# An antibody Fv against a bacterial CRM domain

An aspartate at the start of a helix was the most distinctive residue of the site on this bacterial CRM domain-containing protein, with a run of consecutive VL residues hydrogen-bonded to it in the starting model. All structures and binding effects described here were predicted by computation, and none was measured.

Target sequence: MSDALTSAQTRKLKAIAQRLDASIKIGKNGLTDGFLKEVDDALKRDELVKVRFVEFKEEKKELAPKIAEQTQSHLVTRVGHVAVYYREKPDPAKRNIKE

Starting Fv: VH: QVQLQESGPGLVAPSQSLSITCTVSGFPFTSEFFNWVRQPPGKGLEWLGMILLPRQKYYNSALKSRLSISKDNSKSQVFLKMNSLHTDDTARYYCARLERYRFDYWGQGTTVTVSS VL: DIVLTQSPASLSASVGETVTITCRASGNIDKWLAWYQQKQGKSPQLLVYYASNLADGVPSRFSGSGSGTQYSLKINSLQPDDFGSYYCQHGVSSVTFGGGTKLEIK

Backbone model:
């Protein structure tokens, strides 16, 4: 089981996330394999990704944790209609975000 | 802990409809990926579809026109309906929970025979 | 949709041998692959997820590996309890299973 984020890690990740664009959007088709792959690819590339709920705004509380679950990532924060996910790269030398 | 138990009709005539109920016990129910998977005698596993939320349902594209999946949160039950049965629909029908890209809990399955 | 091609379709082996079962995906699945064991008359049981992580309670003689489109399940020191069928699986909104591998113990 991967480690939970500490409060310090969460604050750092939130600060970095403030400058991110929400380049990935969840639309009317929801949690498709295509959407999950898009999130997974972004996590592999950038480690930190912001997702916007264009649809399912009322279901965001349920869907946001499921996205983290299905991408084996951490749900860093959920504010308004966006959720931020973090997954560190396996190779420490290649990580974008250092502890 | 999550437990899943299927109940169905056993024997059904061709051209009729199949209805199977999966009763879930344990916690939680409302926000889990519940799936239907079938296995014809001596053959492999075939995914039929899943439900997470009332507007978050997905179906096997080859069978979609005949399938309907729904749930009742108050009874912790998931339902499969399949219309226009053929003898090829004879199978053991499982409900299963998907978590983190894998099926971690399976019911024991219920056998449905489609025969005149 | 992803298609999983599993091989061999059947396999006979003796207790103590090592066997390997393969699963090929029609496109890159980035290790999002699980393996299941199904003993006759029973429900499938999870063995491996995310290509290489053992599920709780699974003996360490089972191991999974692979990346991209090619994946393997290896069983070291085969035991009598290991006979049955094995399936690979991918997907969330469009789930697919491999065709299965029937493992028979001599």
């Amino acid at each position: 089981m991967s480690d939970a984020l500490t409060s310090a890690q969460t604050r750092k990740l939130k600060a970095i996330a403030q400058r991110l664009d929400a380049s990935i959007k969840i639309g009317k088709n929801g949690l498709t394999d295509g959407f999950l792959k898009e999130v997974d690819d972004a996590l592999k590339r950038d480690e930190l990704v912001k997702v916007r709920f264009v649809e399912f705004k009322e279901e965001k509380k349920e869907l946001a944790p499921k996205i983290a679950e299905q991408t084996q990532s951490h749900l860093v924060t959920r504010v308004g209609h966006v959720a931020v996910y973090y997954r560190e790269k396996p190779d420490p030398a290649k990580r974008n975000i250092k502890e | 802990q999550v437990q899943l138990q299927e109940s169905g009709p056993g024997l059904v005539a061709p051209s009729q409809s199949l209805s199977i109920t999966c009763t879930v016990s344990g916690f939680p129910f409302t926000s889990e990926f519940f799936n239907w998977v079938r296995q014809p005698p001596g053959k492999g596993l075939e995914w039929l579809g899943m439900i997470l939320l009332p507007r978050q349902k997905y179906y096997n594209s080859a069978l979609k026109s005949r399938l309907s999946i729904s749930k009742d949160n108050s009874k912790s039950q998931v339902f499969l309906k399949m219309n226009s049965l053929h003898t090829d629909d004879t199978a053991r029908y499982y409900c299963a929970r998907l978590e983190r890209y894998r099926f971690d809990y399976w019911g024991q399955g219920t056998t449905v025979t489609v025969s005149s | 949709d992803i298609v999983l091609t599993q091989s061999p379709a059947s396999l006979s082996a003796s207790v103590g041998e090592t066997v390997t079962i393969t699963c090929r995906a029609s496109g890159n699945i980035d290790k999002w692959l699980a393996w299941y064991q199904q003993k006759q008359g029973k429900s499938p049981q999870l063995l491996v997820y995310y290509a290489s992580n053992l599920a709780d309670g699974v003996p360490s003689r089972f191991s999974g590996s692979g990346s991209g489109t090619q994946y393997s399940l290896k069983i070291n020191s085969l035991q009598p309890d290991d006979f049955g069928s094995y399936y690979c699986q991918h997907g969330v909104s469009s789930v697919t299973f491999g065709g299965g591998t029937k493992l028979e113990i001599k």

Numbering runs sequentially along each chain. Binder residues carry VH or VL, and residues without a chain label belong to the target.

That aspartate, D33, faced CDR-L3, while CDR-L1 met K37, D40 and K44 farther along the same helix. VH lay against another helix, bearing E59, E62, L63, K66, E69 and Q70, and reached the loop residues N29, L31 and F56. Each variant was made from the running best, initially the starting Fv, and compared with it.

## CDR-H2 and CDR-H3 along the E59 helix

The binder was changed by VH L52->G, and no net effect on binding was predicted. The leucine had packed against K66, whereas glycine made no stable contact, and VH Q56 lost its hydrogen bond to the L31 backbone. The leucine apparently contributed little, and the starting Fv remained the running best.

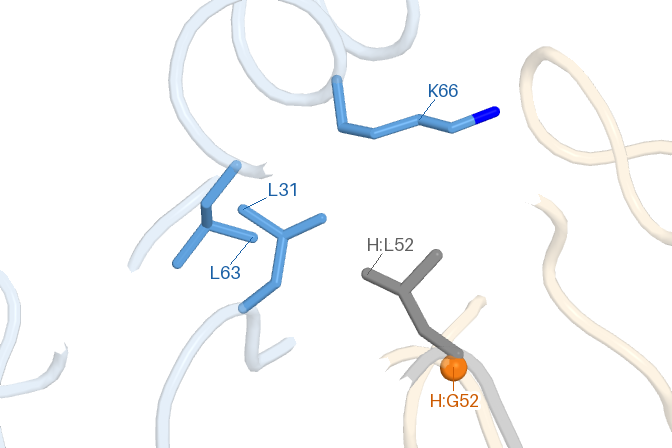
VH L52->G near L31, L63 and K66, with the old side chain in gray, the new in orange and target residues in blue. Dashes in these pictures mark polar contacts in a single prediction; a bond that most other predictions lack is treated as absent in the text.

VH R100->K left computed binding about as it was and was not kept. Lysine packed against E69 as arginine had, suggesting that either long, positive side chain could serve beside this glutamate.

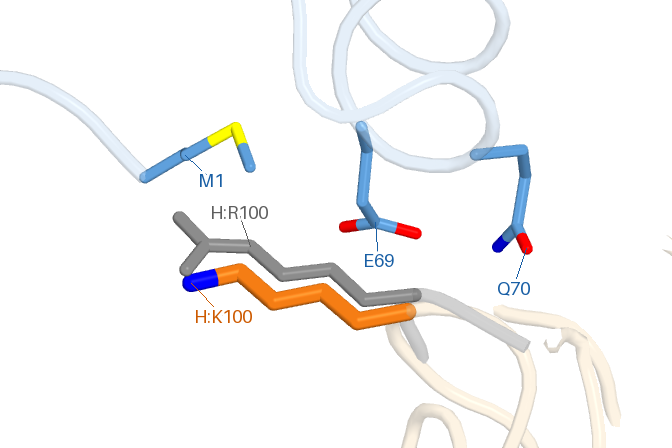
VH R100->K with target residues M1, E69 and Q70.

Where VH L52->F was made, predicted affinity climbed. Leucine had reached only K66, but phenylalanine packed against E62, L63 and K66, while VH S31 lost its packing on E62. The ring probably covered nonpolar surface, on L63 and the stems of its charged neighbours, that neither leucine nor glycine filled. This variant became the running best.

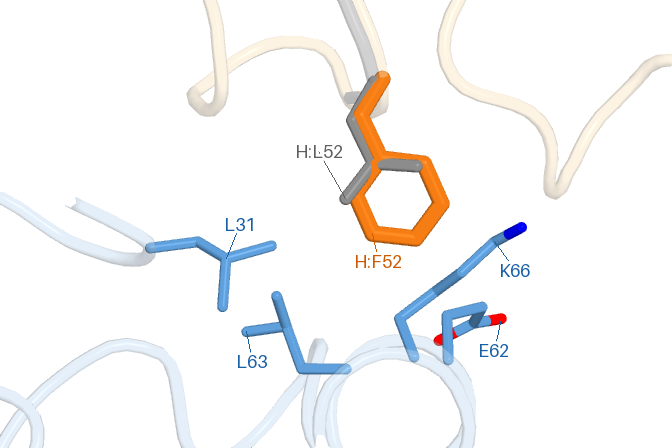
VH L52->F with target residues L31, E62, L63 and K66.

The next substitution was VH L53->S, and a large impairment of binding followed in the model. Leucine had rested on E59 and E62; serine only grazed E59, and the salt bridge from VH R55 to E59 disappeared. Nonpolar bulk here may have both covered the glutamate stems and supported the neighbouring ion pair. Leucine was retained.

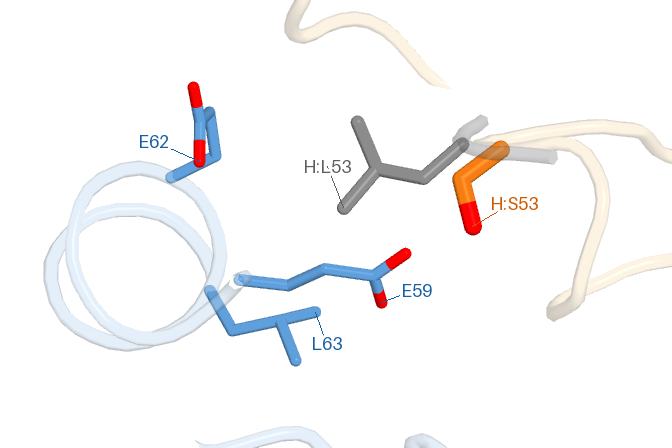
VH L53->S with target residues E59, E62 and L63.

VH Y58->D weakened predicted binding and was dropped. Tyrosine had hydrogen-bonded to the backbone of N29 and L31, and aspartate, probably too short to reach, held no lasting contact. VH Q56 exchanged packing on L63 for G30 and L31, and the VH R100 backbone gained a hydrogen bond to Q70, but these changes evidently did not compensate.

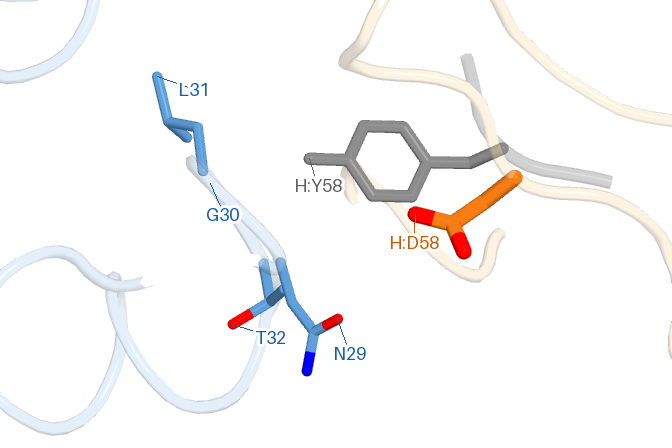
VH Y58->D with target residues N29, G30, L31 and T32.

With VH L53->V, modelled affinity slipped, and the running best stood. Valine kept leucine's packing on E59 and E62 and added F56 and L63. Elsewhere, VH Q56 moved from L63 to G30, VH Y58 and VH Y101 gained packing on T32 and Q70 respectively, and VL W32 left T71. These contacts did not explain the decline, although its smaller size than with serine was consistent with a preference for a nonpolar side chain of leucine's length.

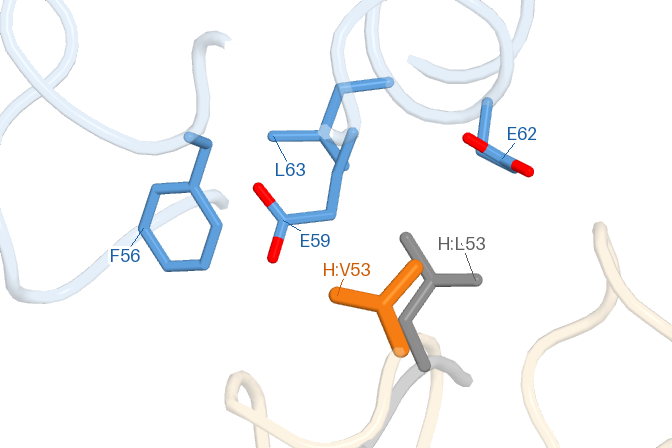
VH L53->V with target residues F56, E59, E62 and L63.

## CDR-L3 at D33

The binder was altered by VL S93->N, and a severe loss of binding was predicted. Serine had packed on T32 and hydrogen-bonded to both the side chain and backbone of D33. The variant could not be placed reliably on the target, so its contacts were unknown, and it was discarded. The larger amide may not have fitted a network built closely around a small hydroxyl.

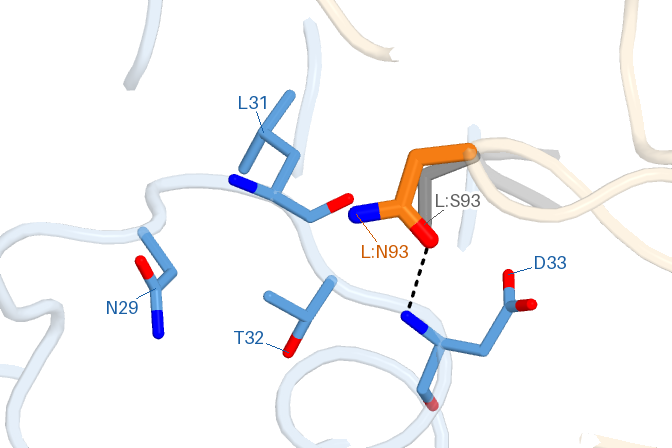
VL S93->N with target residues N29, L31, T32 and D33.

## Charged positions in CDR-H3, CDR-H2 and CDR-L1

VH R100->G greatly weakened computed binding and was not carried forward. Arginine's packing on E69 was lost, glycine offered no stable replacement, and the Fv shifted on the target. Packing also vanished between VH F33 and Q70, VH L53 and E62, and VH R55 and F56. Since lysine had been tolerated, a long, positive side chain probably helped seat the binder, though glycine's flexibility could also have unsettled the loop.

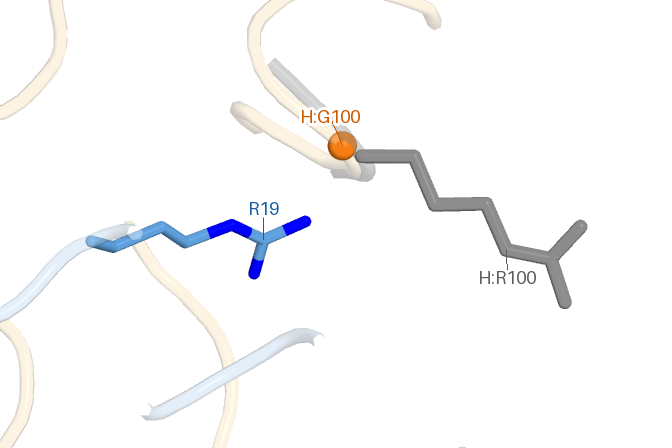
VH R100->G, with the old binder laid onto the new pose and target residue R19 drawn.

Where VH R55->H was introduced, predicted affinity fell. Arginine had packed on F56 and formed a salt bridge with E59. Histidine, shorter and mostly uncharged, only brushed E59, and VH Q56 lost its packing on L63. The loss of reach and charge was the likely cause, and arginine stayed.

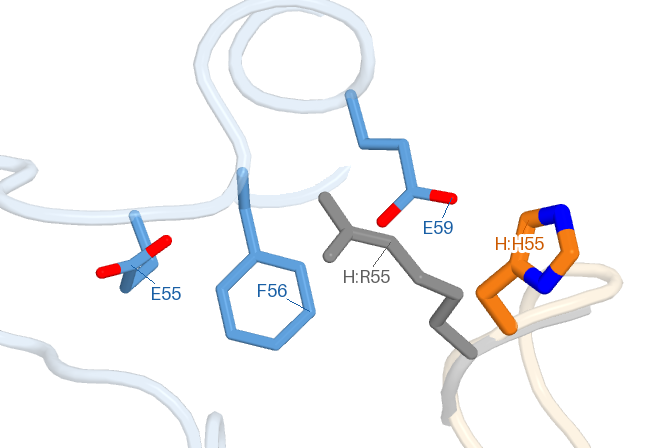
VH R55->H with target residues E55, F56 and E59.

The substitution VL D30->F was followed by a large impairment in modelled binding and was rejected. Aspartate had formed salt bridges with K37 and K44, despite lying near the like charges of D40 and D41. No dependable binding arrangement emerged for the variant. A bulky, neutral ring presumably suited this highly charged helix face poorly and left the lysines without their partner.

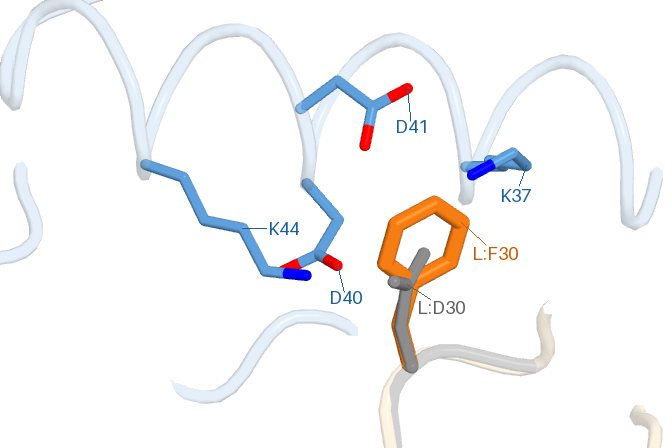
VL D30->F, with the variant laid onto the earlier design's pose beside K37, D40, D41 and K44.

VH R55->Y weakened predicted binding, leaving the running best unchanged. Tyrosine kept neither the salt bridge to E59 nor the packing on F56, and VH Q56 again came away from L63. Together with histidine, it suggested that an aromatic ring could not stand in for a long cation here.

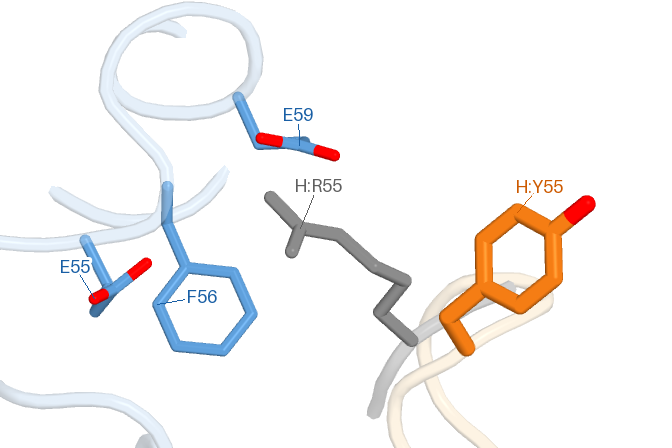
VH R55->Y with target residues E55, F56 and E59.

## CDR-H2 between L31 and F56

With VH Q56->M, computed affinity rose. Glutamine had hydrogen-bonded to the L31 backbone and packed on F56 and L63. Methionine gave up the hydrogen bond but packed on G30 and L31 as well as F56 and L63. A flexible, nonpolar side chain probably matched this hydrophobic patch better than an amide did. The variant, which also carried VH F52, became the running best.

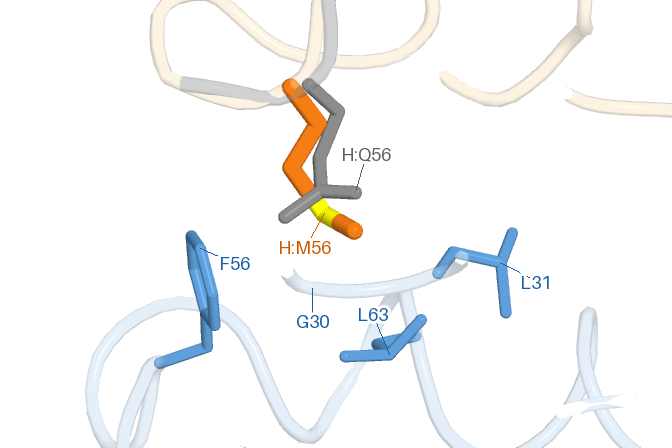
VH Q56->M with target residues G30, L31, F56 and L63.

## CDR-L3 and CDR-H3 near D33 and D40

The binder was changed by VL G91->F, and the predicted result was a severe impairment. Glycine had made only marginal contact with D33, and the variant yielded no trustworthy placement. The ring may have crowded the interface or distorted the loop that held D33. Glycine was kept.

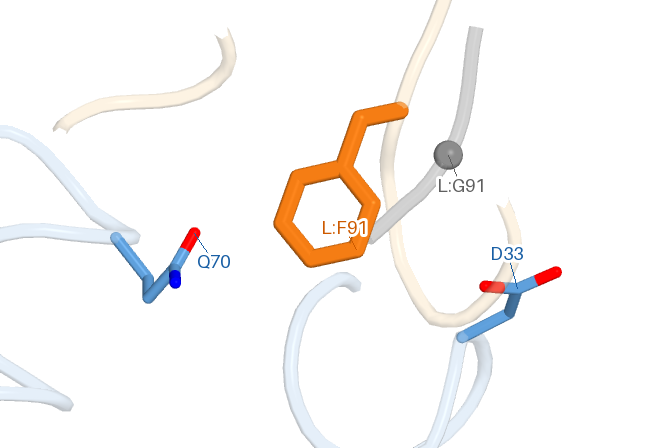
VL G91->F with target residues D33 and Q70.

VL S94->N left modelled binding essentially unchanged and was not adopted. Both residues hydrogen-bonded to D33 through their own backbone. This probably explained why a substitution that was costly at VL S93, where the side chain took part, was tolerated one position along.

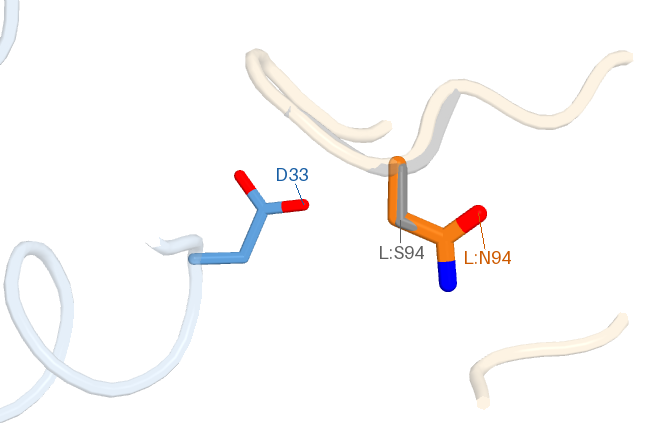
VL S94->N with target residue D33.

Where VH Y101->R was made, predicted affinity increased. Tyrosine had contributed a hydrogen bond from its backbone to Q70. Arginine kept that bond, formed a salt bridge with D40, hydrogen-bonded to the Q70 backbone and packed on L36 and Q70. The VH R100 backbone also gained a hydrogen bond to E69.

These gains apparently outweighed the loss of VH M56 packing on G30, VH Y58 packing on L31 and a hydrogen bond from VL S93 to the L31 backbone. Arginine's length and charge seemed well suited to spanning the two helices, and this variant became the running best.

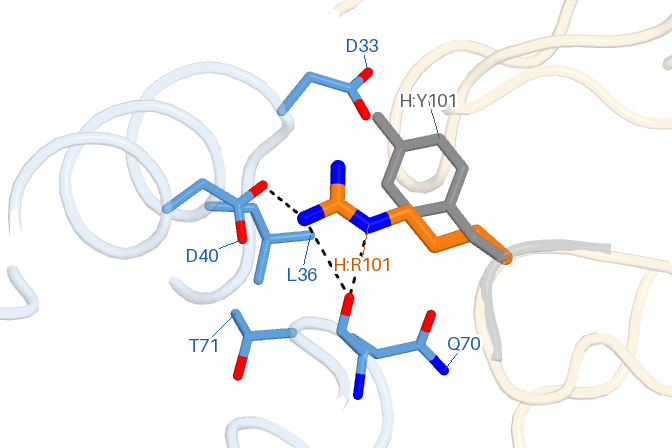
VH Y101->R with target residues D33, L36, D40, Q70 and T71.

The substitution VL G91->P brought a predicted impairment and was not kept. Proline packed against D33, which glycine had scarcely reached, so the contacts alone did not account for the result. Given the larger loss with phenylalanine, the loop may have needed glycine's small size or backbone freedom.

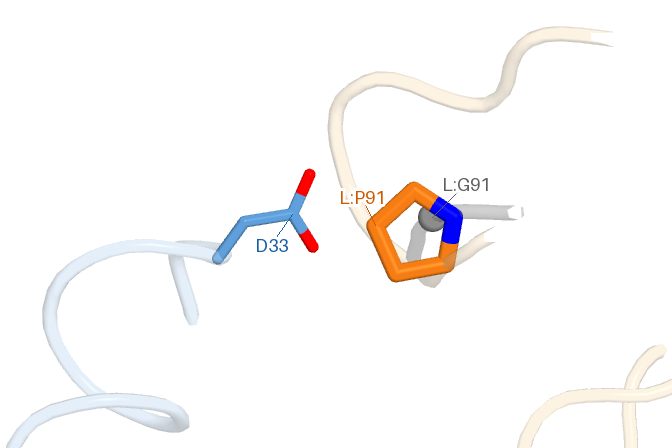
VL G91->P with target residue D33.

## The resulting Fv

The overall best design combined VH L52->F, VH Q56->M and VH Y101->R with an unchanged VL. It was predicted to bind far better than the starting Fv, and its interface was modelled with confidence.

Final sequence: VH: QVQLQESGPGLVAPSQSLSITCTVSGFPFTSEFFNWVRQPPGKGLEWLGMIFLPRMKYYNSALKSRLSISKDNSKSQVFLKMNSLHTDDTARYYCARLERRRFDYWGQGTTVTVSS VL: DIVLTQSPASLSASVGETVTITCRASGNIDKWLAWYQQKQGKSPQLLVYYASNLADGVPSRFSGSGSGTQYSLKINSLQPDDFGSYYCQHGVSSVTFGGGTKLEIK

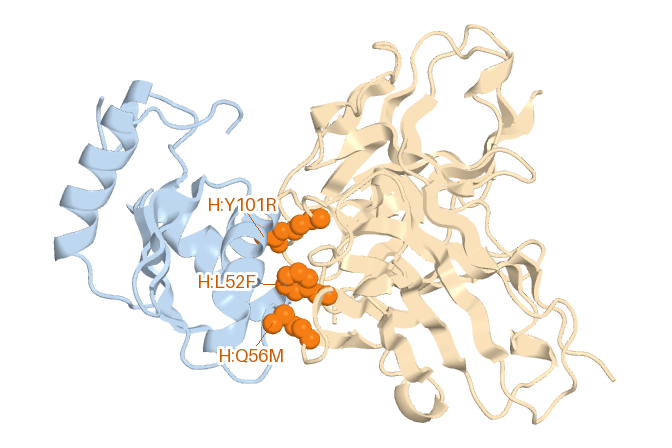
The final complex, with the target in pale blue, the binder in pale orange and side chains that differ from the start as orange spheres.

## What the target wanted from a binder

The predictions favored nonpolar side chains across the middle of CDR-H2: an aromatic ring at VH 52 over E62, L63 and K66, leucine at VH 53 against E59 and E62, and methionine at VH 56 among L31, F56 and L63. They favored long, positive side chains toward the acidic residues, with arginine at VH 55 for E59, arginine or lysine at VH 100 beside E69, and arginine at VH 101 for D40.

The preferred polar anchors were tyrosine at VH 58 for the N29 and L31 backbone, aspartate at VL 30 for K37 and K44, and serine at VL 93 for D33. Glycine was favored at VL 91, while VL 94, which bonded through its backbone, accepted serine or asparagine. VH F33 and VL W32 also packed at the interface but were never varied.

The predictions argued against shortening VH 53 or VH 58, stripping the side chain from VH 100, replacing the charges at VH 55 or VL 30 with rings, and adding bulk at VL 91 or VL 93.